Designing a minibinder against Alteromonas arginine decarboxylase

An isoleucine on one of the target's helices lay in the middle of the site, with small and polar residues nearby and an aspartate and an arginine farther out. The target was arginine decarboxylase from Alteromonas, possibly a single domain of it, and the binder was a helical protein of 78 residues.

Target: MSEFPSKRTFDIETYQNCILVTLRGHWDTATNISYLGELTTTLQKRNGKPFHLLVDIRAWSTPDSEIDSRIRQPIQLDRRNQLSELWLEDENTNADHIAKKYFVNEAFVLERTQDAGVFLGLASERVEPSTMAYVKSWVHTATP

Starting binder: QTFEEKEESFKDNLDELFEEASGFFSKNSLRILRQIFESLLEEAKELEEKDEEAAEEKFEELQEIIKEMYDEIKKRNQ

Folding the sequences together gives this model.
Amino acid sequence: MSEFPSKRTFDIETYQNCILVTLRGHWDTATNISYLGELTTTLQKRNGKPFHLLVDIRAWSTPDSEIDSRIRQPIQLDRRNQLSELWLEDENTNADHIAKKYFVNEAFVLERTQDAGVFLGLASERVEPSTMAYVKSWVHTATP
Amino acid sequence: QTFEEKEESFKDNLDELFEEASGFFSKNSLRILRQIFESLLEEAKELEEKDEEAAEEKFEELQEIIKEMYDEIKKRNQ
């Protein structure tokens, strides 16, 4: 059995109406662009169907906020059918520059927490019980 | 160097970046990369009308970003 040597810098997966995003490690600009492109592709594949976006950034060494803001500044993701967004962070996460974009243009409030139990509670208020089994497993396995 | 010459140089360097990037990035990543640089170039062009010195500084920042991205992509393509 071959052993997977390391976790990817990001994973994006879709389960039912949830998009599950895990960000990890230190990013360079090329990784950031690849992620934004893959996220864009994932949103396009929803083909107008509603979705919840659940993001685990506990293991992410957030990029320099000035550089990341310049990268993100001209980018508009298609969030017209997005129902919610939840972030699971840790105390060292520096993602306020990303969160600020949601206060201007979104029909939903971004929910941020550093507590996995709170995160799962917020998710359970939004997704179906059968989806929550997957989400719980995902939270347990997403961060080493 | 005139603003027009700086813009032409920027576009040439951007073409080189995209030539290298096309073998590395997906279509949506390339579109995002283009959106970023088009937005930044437009900012510099608008600034030129108001403050030539600030516009020059902005162009220098853009060229630095292109160079850093180019170098990183070159490493990954090796």

All structures and changes in binding described here were computed, not measured. The binder met the target with its second and third helices and one loop residue. Each design below was made from, and compared with, the best one so far, called the incumbent. Swaps always refer to binder residues.

1. Once I32→K was made, the binder was predicted to grip the target more loosely than the starting design. In helix 2, the isoleucine had rested against target I33, L36 and I75. The lysine reached only target P74, and the binder adopted a different pose. A charged side chain probably suited this hydrophobic patch poorly.

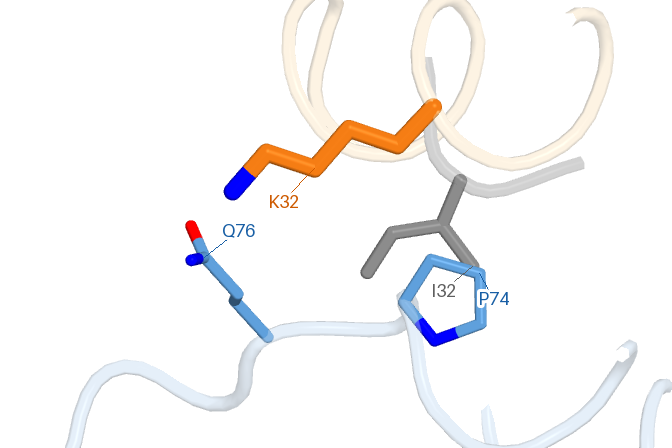
The I32→K swap near target P74 and Q76, with the old binder overlaid on the new pose, the old side chain gray, the new one orange and target residues blue. Throughout, dashed lines are the polar contacts of just the one model drawn; a bond that most other predictions lack is treated as absent in the text.

2. The predicted outcome of Q35→V was no real change in binding. The helix 2 glutamine had only grazed target P74 and I75. Valine packed against both, and binder I36 gained contact with target I33, but the extra packing brought no clear benefit and the swap was dropped.

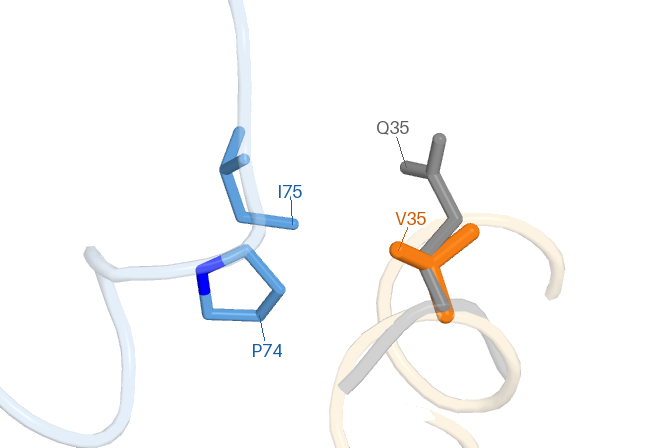
The Q35→V swap beside target P74 and I75.

3. With R76→L, the modelled binder gripped the target worse. The arginine, in helix 3, had formed a salt bridge with target D28 and a hydrogen bond to target T31. Leucine could make neither and merely brushed target A30. Binder F25 and S29 also lost some packing.

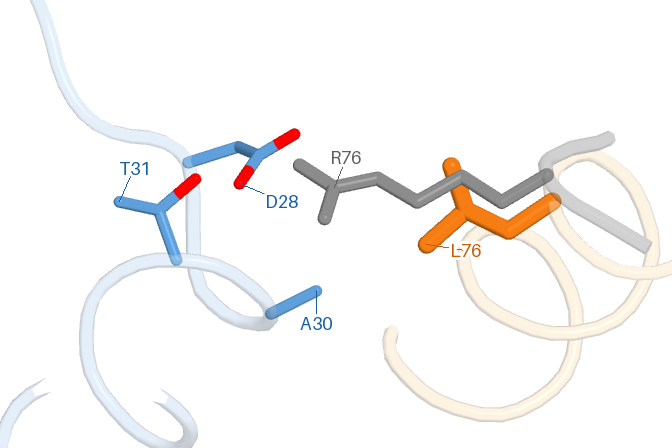
The R76→L swap with target D28, A30 and T31.

4. R76→F weakened predicted affinity. The ring kept no lasting contact with the target, and binder S29 and I32 came away from target I33. Aromatic bulk was apparently no substitute for a polar link to target D28.

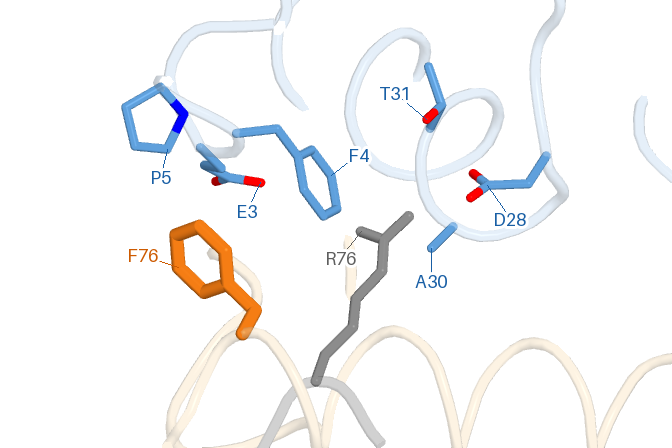
The R76→F swap with target D28, A30 and T31, and nearby E3, F4 and P5.

5. Once M69→H was made, the binder was expected to hold the target far more loosely than the incumbent. The helix 3 methionine had lain against target T29. A rigid, polar ring may have fitted badly where a flexible, nonpolar chain had been, but the new pose was too uncertain to show why.

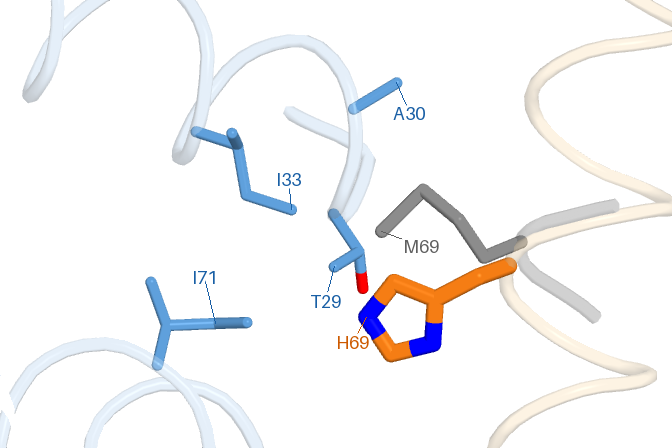
The M69→H swap among target T29, A30, I33 and I71.

6. The computed outcome of F25→V was a loss of binding. This loop phenylalanine had covered target A30, I33 and S34, whereas the smaller valine missed S34. The pose shifted, and although new contacts formed with target T40 and R70, hydrogen bonds from binder N28 to target Q44 and from binder S29 to the target I33 backbone disappeared. The ring probably helped to seat the adjoining helix.

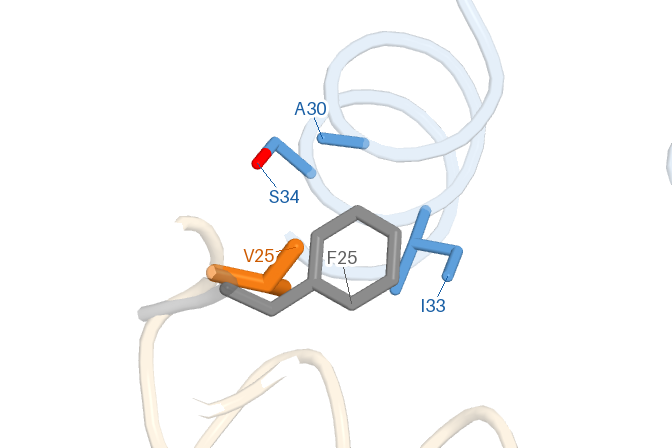
The F25→V swap by target A30, I33 and S34, with the old binder overlaid on the new pose.

7. With F25→L/E72→Q, the binder was predicted to grip worse. Leucine hardly reached the surface that the phenylalanine had covered. In helix 3, glutamine removed a negative charge beside target D28 and hydrogen-bonded to the backbone of target T29 and A30. The lost ring may have outweighed these bonds, though the swaps were not tested apart.

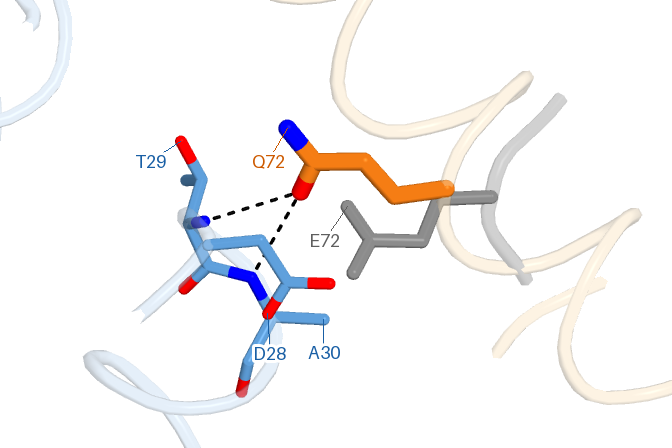
The E72→Q swap with target D28, T29 and A30.

8. I32→V/R76→N greatly weakened predicted affinity. Valine kept target L36 and I75 but no longer reached target I33. The short asparagine only skimmed target D28, giving up the arginine's salt bridge and hydrogen bond. Binder N28 and S29 lost hydrogen bonds too. Either shortened side chain could have contributed.

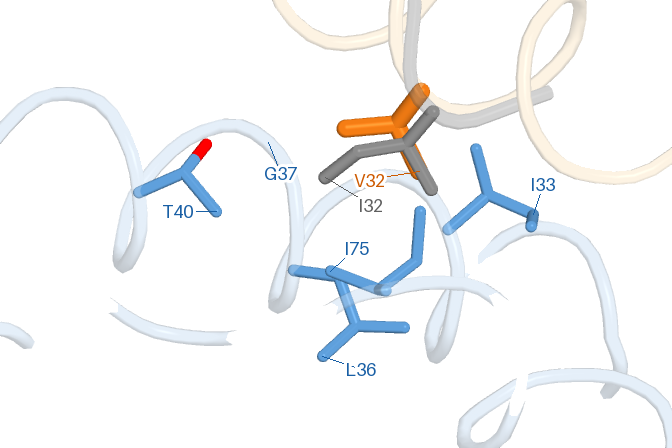
The I32→V swap among target I33, L36, G37, T40 and I75.

9. Once E43→Y was made, the modelled grip was looser than the incumbent's. The helix 2 glutamate had made only glancing contact with target Q73, and tyrosine found no stable partner. So small a change in contacts did not explain the loss.

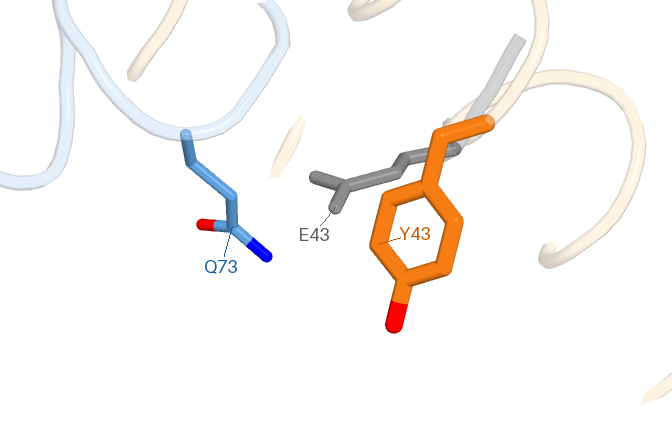
The E43→Y swap near target Q73.

10. The predicted outcome of R76→M was a loss of binding. Methionine was long and flexible like arginine, yet it replaced the bonds to target D28 and T31 with no persistent contact. This suggested again that the position needed a polar group able to reach the aspartate.

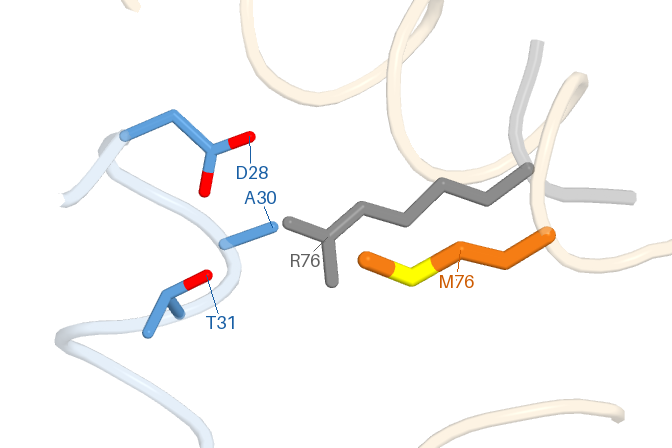
The R76→M swap with target D28, A30 and T31.

11. With S29→A/E72→Q, the binder was predicted to grip better. Alanine, in helix 2, gave up the serine's hydrogen bond to the backbone of target I33 but still packed against that residue. Glutamine again removed the like charge beside target D28 and bonded to the backbone of target T29 and A30, this time with binder F25 intact. Relief of repulsion and alanine's preference for helices were both plausible causes, so neither swap could take sole credit. This design became the incumbent.

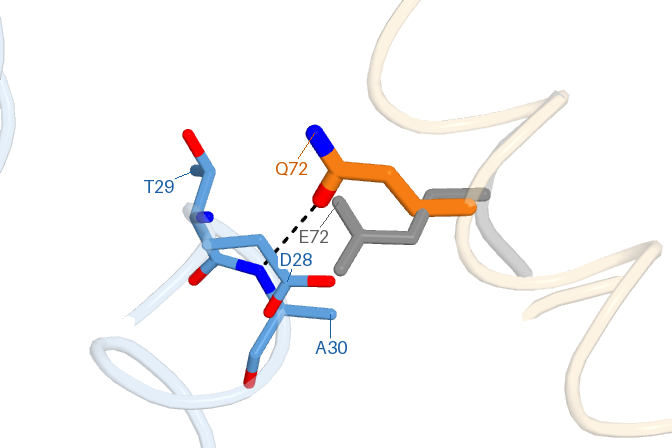
The E72→Q swap beside target D28, T29 and A30.

12. L40→M left predicted affinity about as it was. The helix 2 leucine had leaned on target R70, which methionine scarcely met, and binder I36 lost contact with target P74. These contacts seemed to matter little, and leucine stayed.

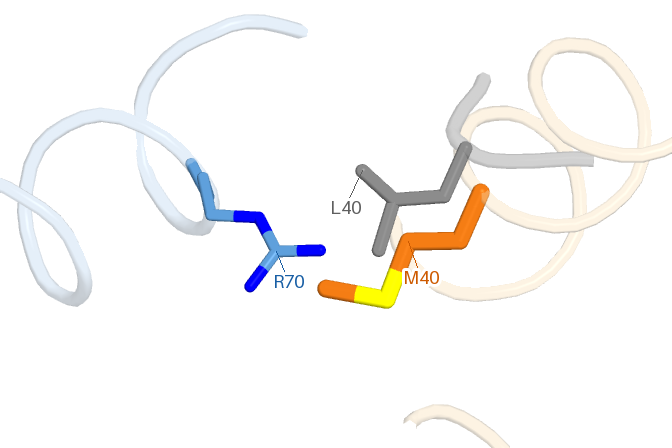
The L40→M swap next to target R70.

13. Once R76→H was made, the binder was expected to grip more tightly than the incumbent. The salt bridge to target D28 and the bond to target T31 were lost, but histidine both hydrogen-bonded to D28 and packed against it. Unlike leucine, phenylalanine, methionine or asparagine, it kept a polar link to the aspartate, which apparently need not be a salt bridge. Those earlier swaps had, however, been made without binder A29 and Q72. The histidine was carried forward.

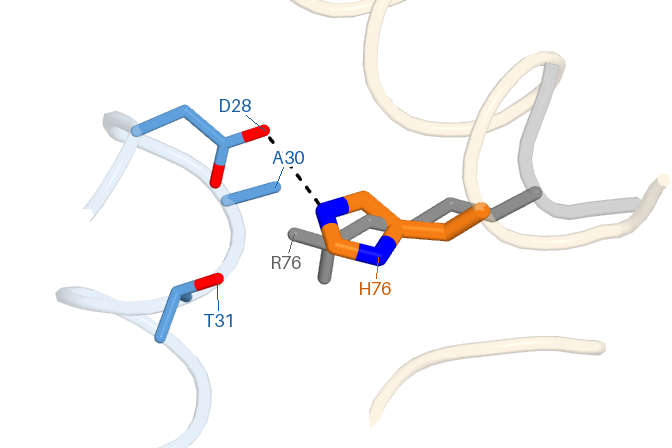
The R76→H swap with target D28, A30 and T31.

14. The computed outcome of Q72→N was a large loss of binding. Asparagine, one carbon shorter, still touched target D28 but lost the packing on target T29 and the hydrogen bonds to the T29 and A30 backbone. Binder H76 also stopped packing against D28. The amide seemed to need glutamine's full reach.

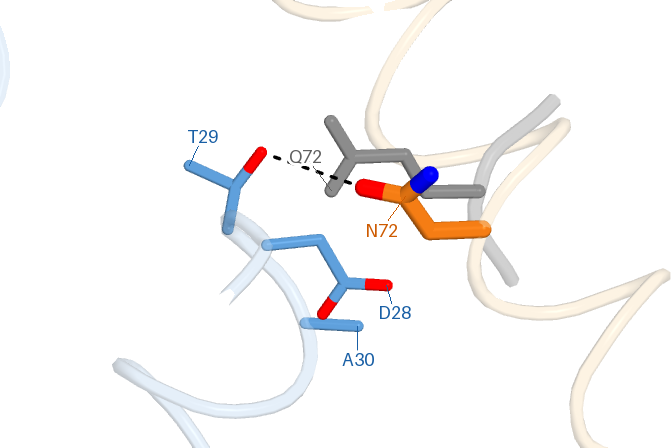
The Q72→N swap with target D28, T29 and A30.

15. With F37→N, the modelled binder gripped the target better. Neither residue at this helix 2 position made sustained contact with the target, so the effect was probably indirect, perhaps through how the helices settled. Binder I32 and L33 regained target I33, and the salt bridge to target R70 passed from binder E61 to binder E43, while binder F25 and M69 lost some packing. This design became the incumbent.

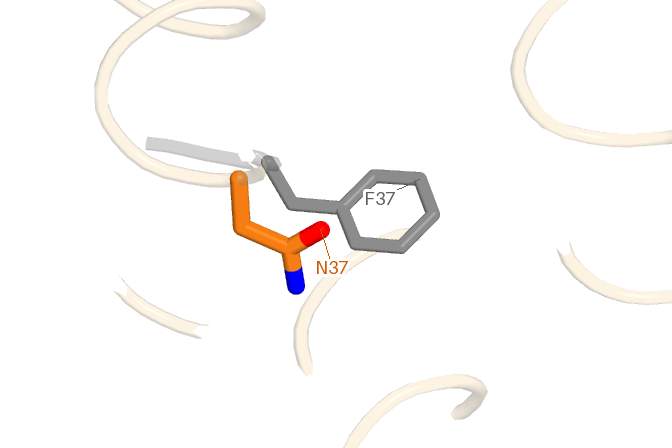
The F37→N swap, with no target residue close enough to be drawn.

16. E61→L sharply weakened predicted affinity. The helix 3 glutamate had sat near the like charge of target E66, and leucine instead packed against target R70. However, the pose shifted, parting binder F25 from target I33, binder Q35 from target I75 and binder I65 from target R70. That displacement probably cost more than removing the repulsion gained.

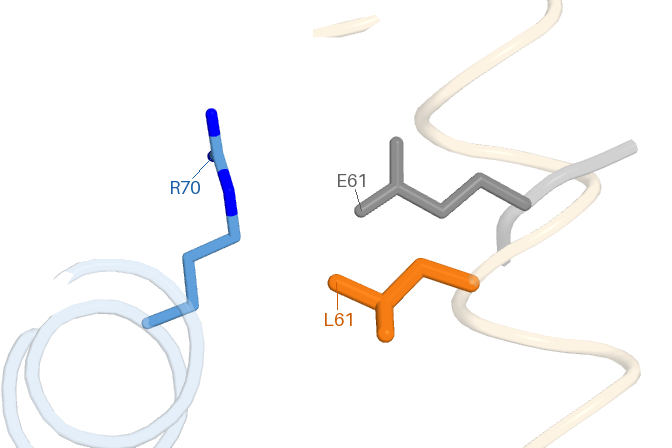
The E61→L swap by target R70, with the old binder overlaid on the new pose.

17. Once E43→R/Q72→D was made, the predicted grip was far looser than the incumbent's. Arginine forfeited the glutamate's salt bridge to target R70 and found no other partner. Aspartate kept a bond to the backbone of target T29, but lost the other contacts with that residue and put a negative charge beside target D28. Both charges looked unfavorable, though their effects could not be separated.

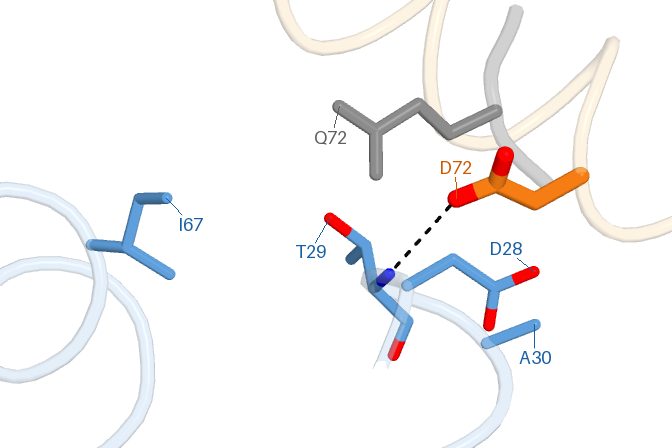
The Q72→D swap with target D28, T29, A30 and I67.

18. The predicted outcome of K58→E was a large loss of binding. In helix 3, a like-charge approach to target R70 became a salt bridge, and binder E61 paired with R70 as well. Meanwhile binder I32 lost target I33 and binder I65 lost target R70. The lost packing may have mattered, but the contacts did not readily explain so large a drop.

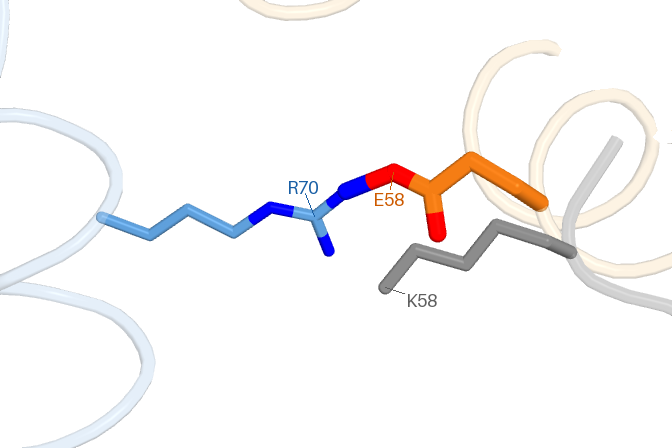
The K58→E swap by target R70, with the old binder overlaid on the new pose.

The best design overall was design 15, carrying S29→A/F37→N/E72→Q/R76→H. It was predicted to bind far better than the starting binder, with a confidently modelled interface.

Final binder: QTFEEKEESFKDNLDELFEEASGFFSKNALRILRQINESLLEEAKELEEKDEEAAEEKFEELQEIIKEMYDQIKKHNQ

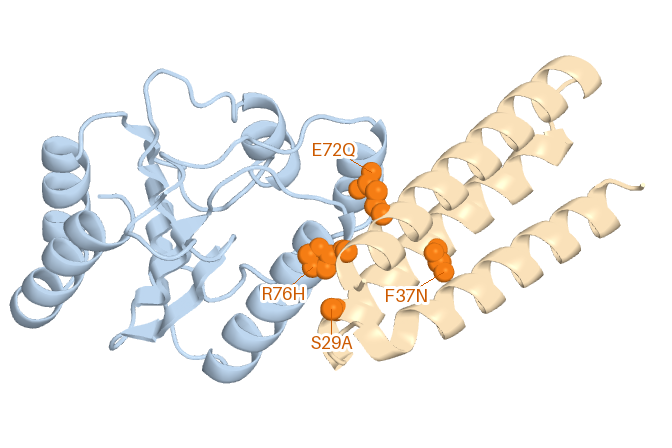
The final complex, with the target pale blue, the binder pale orange and side chains that differ from the start as orange spheres.

For this target, the predictions favored a nonpolar cover over target I33 and its neighbors: an aromatic ring at binder 25 and isoleucine at binder 32, supported by binder A29, L33 and I36. Binder N28, never swapped, added hydrogen bonds to target T41 and Q44. Around target D28, T29 and A30, they favored neutral glutamine at binder 72, long enough to reach the backbone, and histidine at binder 76 to bond with the aspartate. Methionine was preferred to histidine at binder 69, and asparagine to phenylalanine at binder 37, away from the interface. Near target R70, they favored keeping binder E43, K58 and E61, even where a swap promised tidier charge pairing. The changes to avoid were a smaller side chain at binder 25, a positive charge at 32, a short or acidic residue at 72, and anything at 76 that could not bond to target D28.